The target is the uncharacterized protein YdiL from Escherichia coli.

Target sequence: MNAYELQALRHIFAMTIDECATWIAQTGDSESWRQWENGKCAIPDRVVEQLLAMRQQRKKHLHAIIEKINNRIGNNTMRFFPDLTAFQRVYPDGNFIDWKIYQSVAAELYAHDLERLC

Starting nanobody (VHH), numbered sequentially along the chain: QLQLQESGPGLVKPSETLSLTCTVSGGSVKSDDYDWGWIRQPPGKGLEWIGHISYPIYISYNPSLENRVTISVDTSKNQFSLKLSSVTAADTAVYYCARYGGSSRRADSFDYRGQGTLVTVSS

Structure prediction before any mutation:
């Protein structure tokens, strides 16, 4: 994973650098994250592994939902969650990362005209 | 072996929130193979699909109800729930919880359904 791929995944998950430092790197060190995205420092293997796991989970969710959509009759709308608290009212066990994966998937489905959001 | 049981108030006042719970036994609401849904049948009418939830990847609603409906899951109690806000007499129906394992999302394409509970909206 290079600096551009790191930055691209952060945008895909709609996360700020501060959020990535807190929830992915688990250090709260936003300056180190900026240096990884600028190519100044190597990305730690543990951060790469976490991001690849998130990307894989995102792919798995997308494929499962697209199969449901392809086999349905009629239009449905998918719930979109403006904050973590709203997500946790539906999924009480859901954490910040689960919420961001969910939101990224919902956004992509809308962008491809596969789901409306509500 | 799998059983679905609806519970909640049978009478709801207009403008209030209808709240129902489905208790699942002989299966798990955390299974990613199934969708857990709510359907209803108003008096003298056909089945109407309300929405589905799968843990934790997808929640989808009937567009006609999307502004009033919330479905949620409680994995610790193996339950899922329906809340329908701002009810009117038109929301009087028999409400069913259901499991969907097939490819269709039609109201009648469930593989398991609860016995149903009548909810009447009345002053």

Binding outcomes here come from scoring predicted interfaces, so structures and outcomes alike are computed, not measured.

## Step 1: I57H and I59Y

The edits I57H and I59Y both fall in the binder's CDR2. I57 rests against target H61, while I59 pairs its backbone with that of target R79 and lies against R79 and F81.

Predicted binding is reduced, and the starting design remains the parent sequence. The variant cannot be placed reliably on the target, so its contacts are unknown. Rings may fit less well than aliphatic side chains here, but either edit could be responsible.

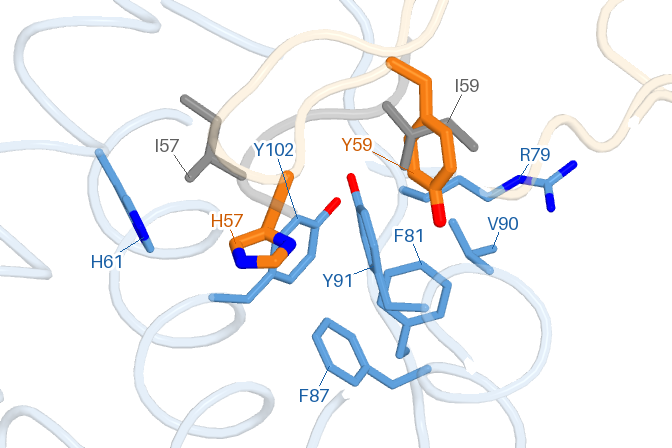
Binder edits I57H and I59Y, with old side chains in gray, new ones in orange, and target residues including H61, R79 and F81 in blue. These views use one predicted model apiece and draw its polar contacts as dashes; the description keeps to bonds found in a majority of the models.

## Step 2: S103G and R105S

In CDR3, S103G removes a side chain that meets target N71. R105S shortens an arginine that lies against target K68 and R72, its positive charge close to that of K68.

Predicted binding is essentially unchanged, and neither edit is kept. G103 only grazes target K68 and R72, as S105 does R72, G74 and N76. Binder D32 gains a salt bridge to target K60, while binder Y55 and P63 lose packing. Relief of charge repulsion may be offset by the lost contacts.

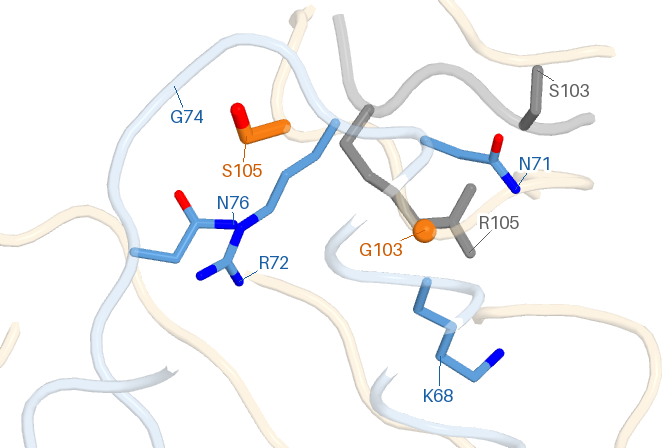
Binder edits S103G and R105S, shown with target K68, N71, R72, G74 and N76.

## Step 3: Y58M and S104H

Y58M replaces a CDR2 tyrosine that sits among target I65, K68, M78 and E115 and hydrogen-bonds to R72, E115 and, through its backbone, Y91. S104H changes a CDR3 serine that just brushes target N71.

The variant ranks about level with the parent sequence and is set aside. Its modelled position is uncertain, leaving unexplained why so well connected a tyrosine can be exchanged without evident cost.

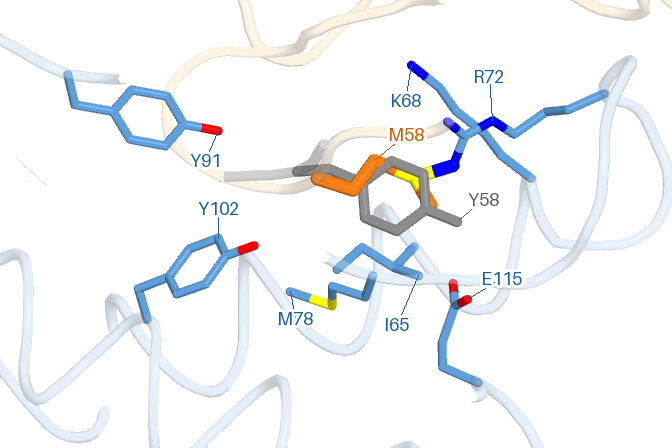
Binder edit Y58M among target residues including I65, K68, R72, M78 and E115.

## Step 4: I53T and I57W

Two CDR2 isoleucines change. I53T puts a small polar residue where I53 meets target Y91, and I57W puts a large ring where I57 meets target H61.

Together they leave predicted binding about the same, so the parent sequence stands. No dependable complex emerges, and the edits could be individually neutral or could cancel out.

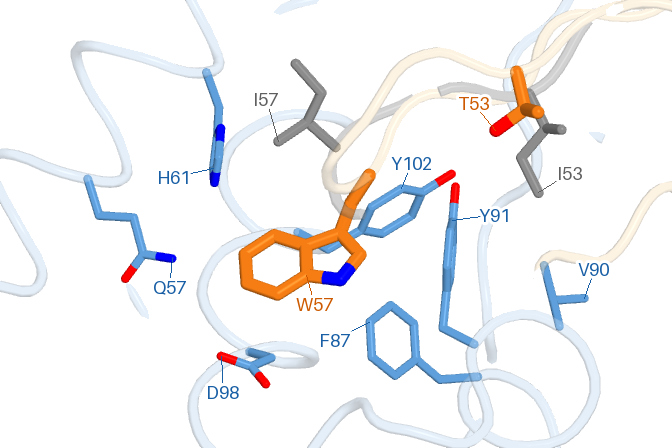
Binder edits I53T and I57W, with target residues including H61 and Y91.

## Step 5: P56M and I59R

P56M replaces the CDR2 proline that leans on target Y91. I59R introduces a positive charge where isoleucine contacts target R79 and F81.

This pair ranks worse and is dropped. The prediction does not settle on a binding geometry. Repulsion between the new arginine and target R79 is plausible, although its effect cannot be separated from that of the methionine.

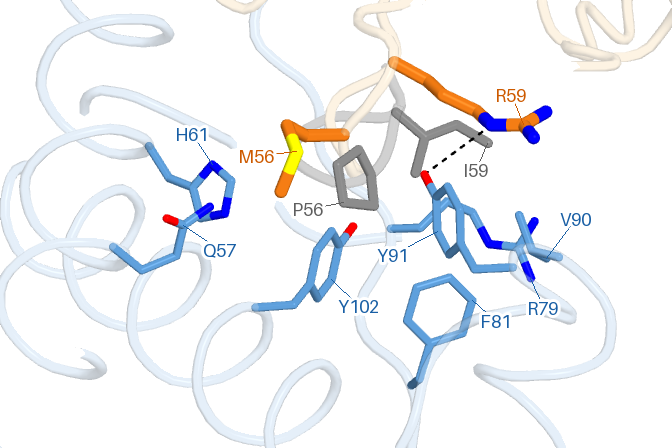
Binder edits P56M and I59R, with target residues including R79, F81 and Y91.

## Step 6: P56L

The single edit P56L exchanges the same proline, which contacts target Y91, for leucine.

Predicted binding is greatly improved, and P56L enters the parent sequence. L56 keeps the contact with target Y91 and also reaches F87 and D98. Nearby, binder I57 gains packing with target I65, and binder I59 with target Y91, although binder Y58, E66 and V69 lose backbone hydrogen bonds. Leucine probably fills a largely aromatic patch that proline only partly covers, and removing proline's backbone constraint may also help the loop settle.

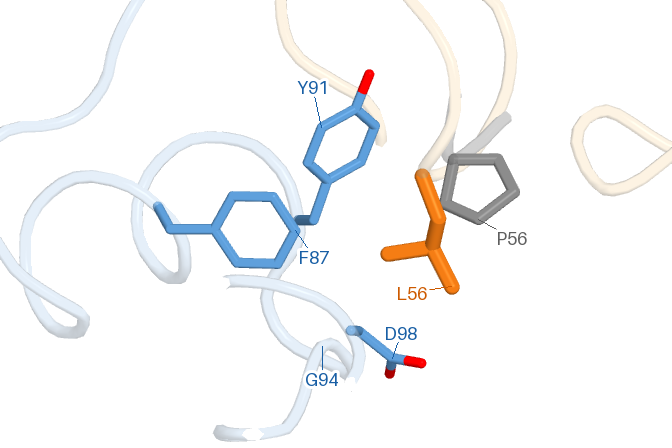
Binder edit P56L beside target F87, Y91, G94 and D98.

## Step 7: L56Y and S103N

L56Y enlarges the leucine that lies against target F87, Y91 and D98. S103N alters a CDR3 serine now in only faint contact with target N71.

The edits are predicted to destabilize the complex strongly and are not retained. Y56 keeps leucine's partners and adds hydrogen bonds to the backbone of target D93 and G94, while N103 meets target E67. Despite further gains elsewhere, binder Y55 and I59 both lose target Y91, and I59 also loses target V90. The larger ring may disturb neighboring hydrophobic packing, though N103 could share the blame.

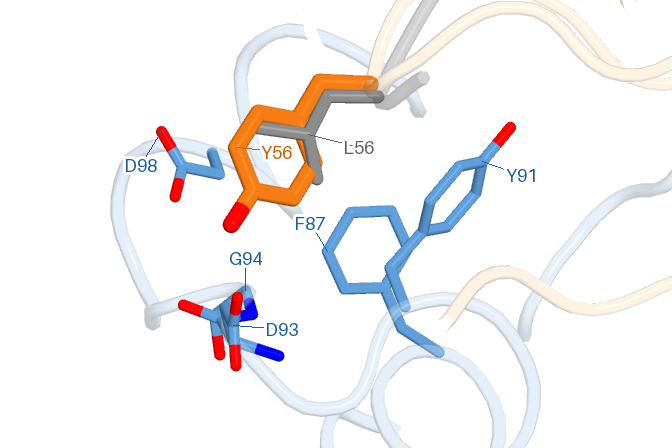
Binder edit L56Y with target F87, Y91, D93, G94 and D98.

## Step 8: S54Y

S54Y places an aromatic ring on a CDR2 serine whose backbone hydrogen-bonds to target Y91.

The variant ranks far worse, so serine stays. The model gives no trustworthy placement from which to read new contacts. Because the edit is made alone, the loss belongs to this tyrosine, which may be too bulky for the loop's bound shape.

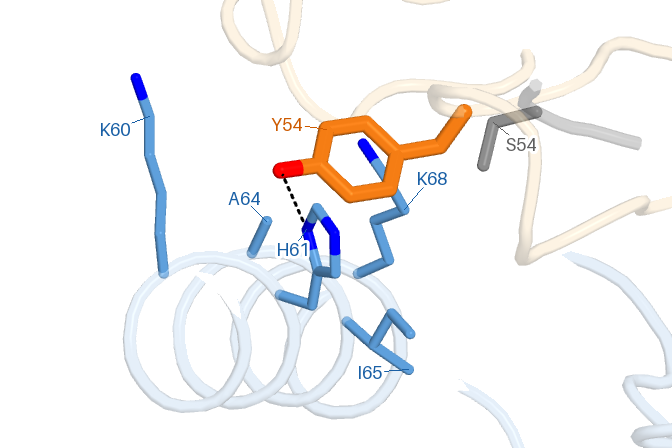
Binder edit S54Y, shown with target K60, H61, A64, I65 and K68.

## Step 9: S104L and R105G

S104L and R105G alter adjacent CDR3 residues, each of which only skims target N71 in the parent sequence.

Predicted binding is improved, and both edits are carried forward. L104 lies against target K68, and G105 lightly touches target I73 and N76. Leucine may exploit the hydrocarbon stem of the lysine, while glycine removes a positive charge near a basic surface and may let the loop turn more easily. Neither contribution is isolated.

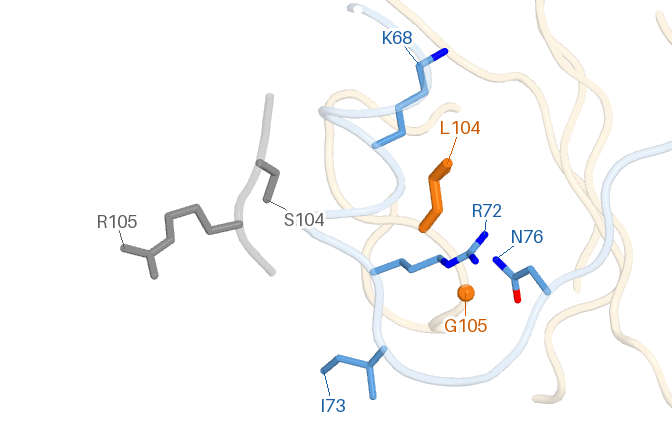
Binder edits S104L and R105G with target K68, R72, I73 and N76, the old binder overlaid on the new pose.

## Step 10: S54V and L56Y

S54V and L56Y act together on CDR2. S54 bonds through its backbone to target Y91, and L56 contacts target F87, Y91 and D98.

Predicted binding is sharply reduced, and the parent sequence is kept. The binder shifts, with V54 against target K68 and Y56 hydrogen-bonded to target Q57. Binder D35, W49 and I53 lose their packing with target K68, N76 and Y91, respectively. The result fits a preference for serine at 54, leucine at 56, or both, since earlier variants with larger residues there also fare poorly.

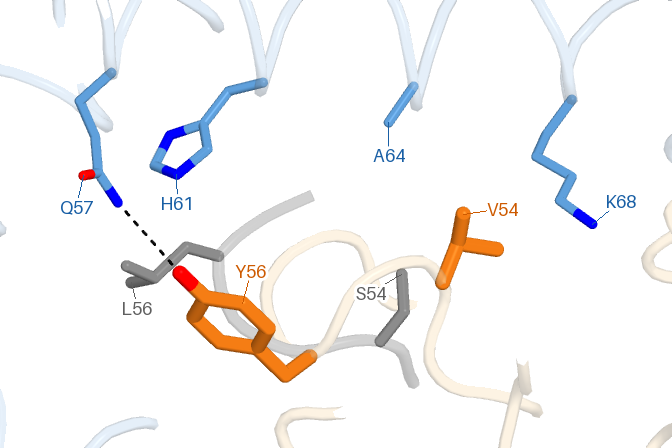
Binder edits S54V and L56Y with target Q57, H61, A64 and K68, the old binder superimposed on the new pose.

## Step 11: I59L and G101Y

I59L moves the branch point of a CDR2 residue that contacts target R79, F81, V90 and Y91 and pairs with the R79 backbone. G101Y adds a ring at a CDR3 position with no consistent target contact.

The pair is predicted to stabilize the complex and joins the parent sequence. L59 keeps the backbone pairing and the packing with target R79 and V90, but not F81 or Y91, and Y101 finds no lasting partner. Binder Y58 regains its backbone hydrogen bond to target Y91 while losing target K68, and the backbone of binder G102 bonds to target N71. The edited residues' own contacts do not explain the gain, which may come indirectly from loop shape.

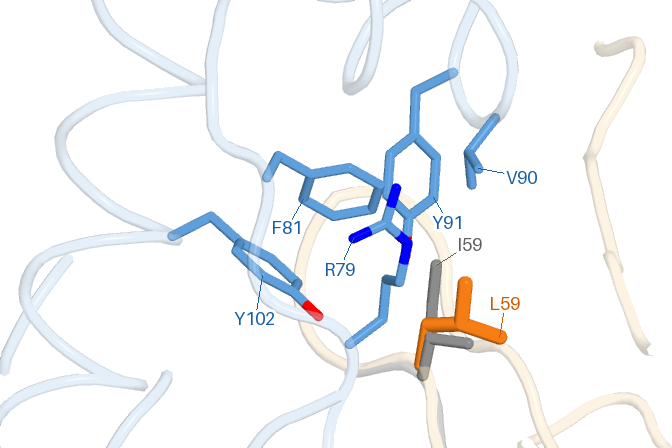
Binder edit I59L with target R79, F81, V90, Y91 and Y102.

## Step 12: S103G

S103G removes a CDR3 side chain that now has no persistent contact with the target.

The ranking hardly moves, and the edit is not adopted. G103 brushes target K68 and N71. Binder T70 gains a hydrogen bond to target R89, while binder G102 loses its bond to target N71. The serine side chain appears to contribute little.

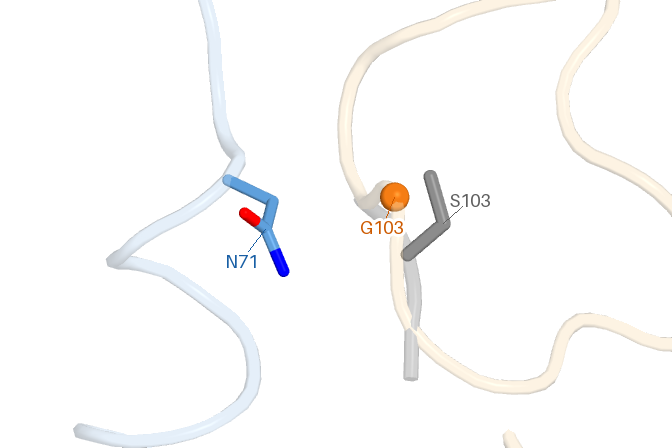
Binder edit S103G near target N71.

## Step 13: D32T

In CDR1, D32T replaces an aspartate that forms a salt bridge with target K60.

Predicted binding is effectively unchanged, so D32 remains. T32 loses the bridge and makes no regular contact in its place. The ion pair may be worth little, as is common where water competes for surface charges.

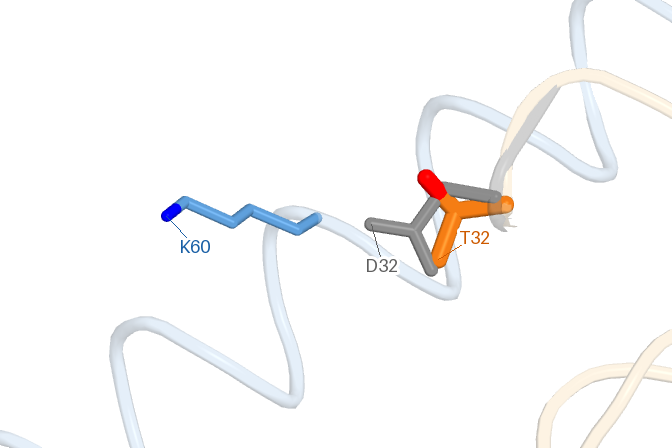
Binder edit D32T near target K60.

## Step 14: D32T and S103G

D32T and S103G are combined, removing the partner of target K60 and a serine that does not steadily engage the target.

This variant also ranks alongside the parent sequence and is not kept. T32 has no stable partner, and G103 grazes target N71. Binder G102 loses its bond to N71, but binder L104 pairs backbones with target I73 and binder Y58 regains target K68. Both edits seem tolerated, together as well as separately.

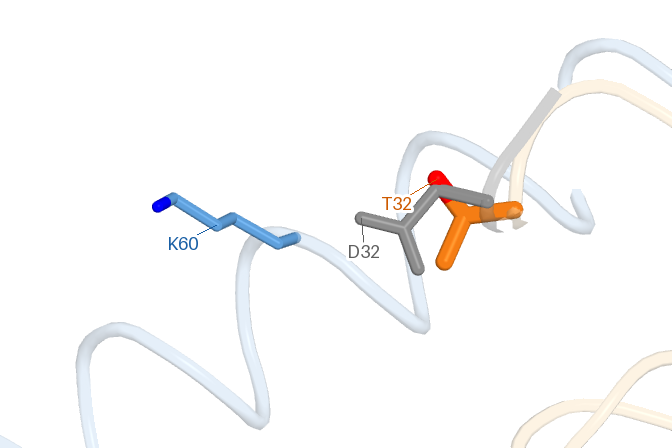
The binder's D32T edit from the combined variant, shown with target K60.

## The best design and what the target favors

The best design comes from step 11 and carries P56L, I59L, G101Y, S104L and R105G. It ranks far better than the start, and its interface is predicted with confidence.

Final sequence: QLQLQESGPGLVKPSETLSLTCTVSGGSVKSDDYDWGWIRQPPGKGLEWIGHISYLIYLSYNPSLENRVTISVDTSKNQFSLKLSSVTAADTAVYYCARYYGSLGRADSFDYRGQGTLVTVSS

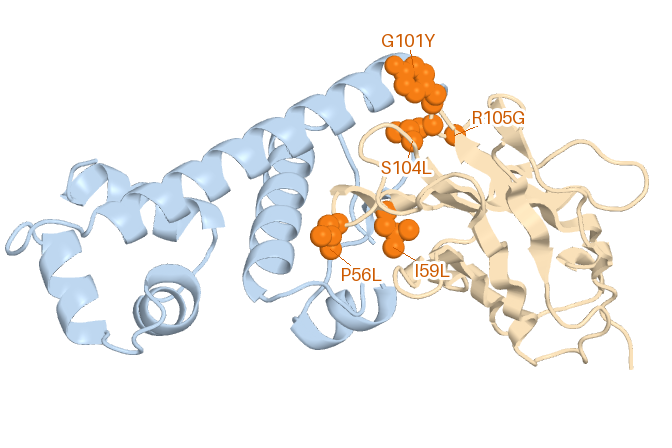
The whole final complex, with the target in pale blue, the binder in pale orange, and side chains that differ from the start as orange spheres.

The predictions favor an interface carried by CDR2. Binder I53, Y55 and L56 gather around target Y91, I57 meets target H61 and I65, and Y58 hydrogen-bonds to target R72 and E115, although a variant with methionine at 58 ranks similarly. Backbone pairing joins binder L59, Y61 and framework V73 to target R79, T77 and V90, respectively.

The clearest preferences are leucine at binder position 56, against target F87 and Y91, and a small serine at 54. Paired edits also support an aliphatic residue at 59, with tyrosine at 101, and leucine at 104 followed by glycine beside target K68 and R72. Binder positions 32 and 103 tolerate threonine and glycine, respectively. The predictions argue against bulk at 54 and, less certainly because these edits are never made alone, against tyrosine at 56 and an aromatic or positively charged residue at 59.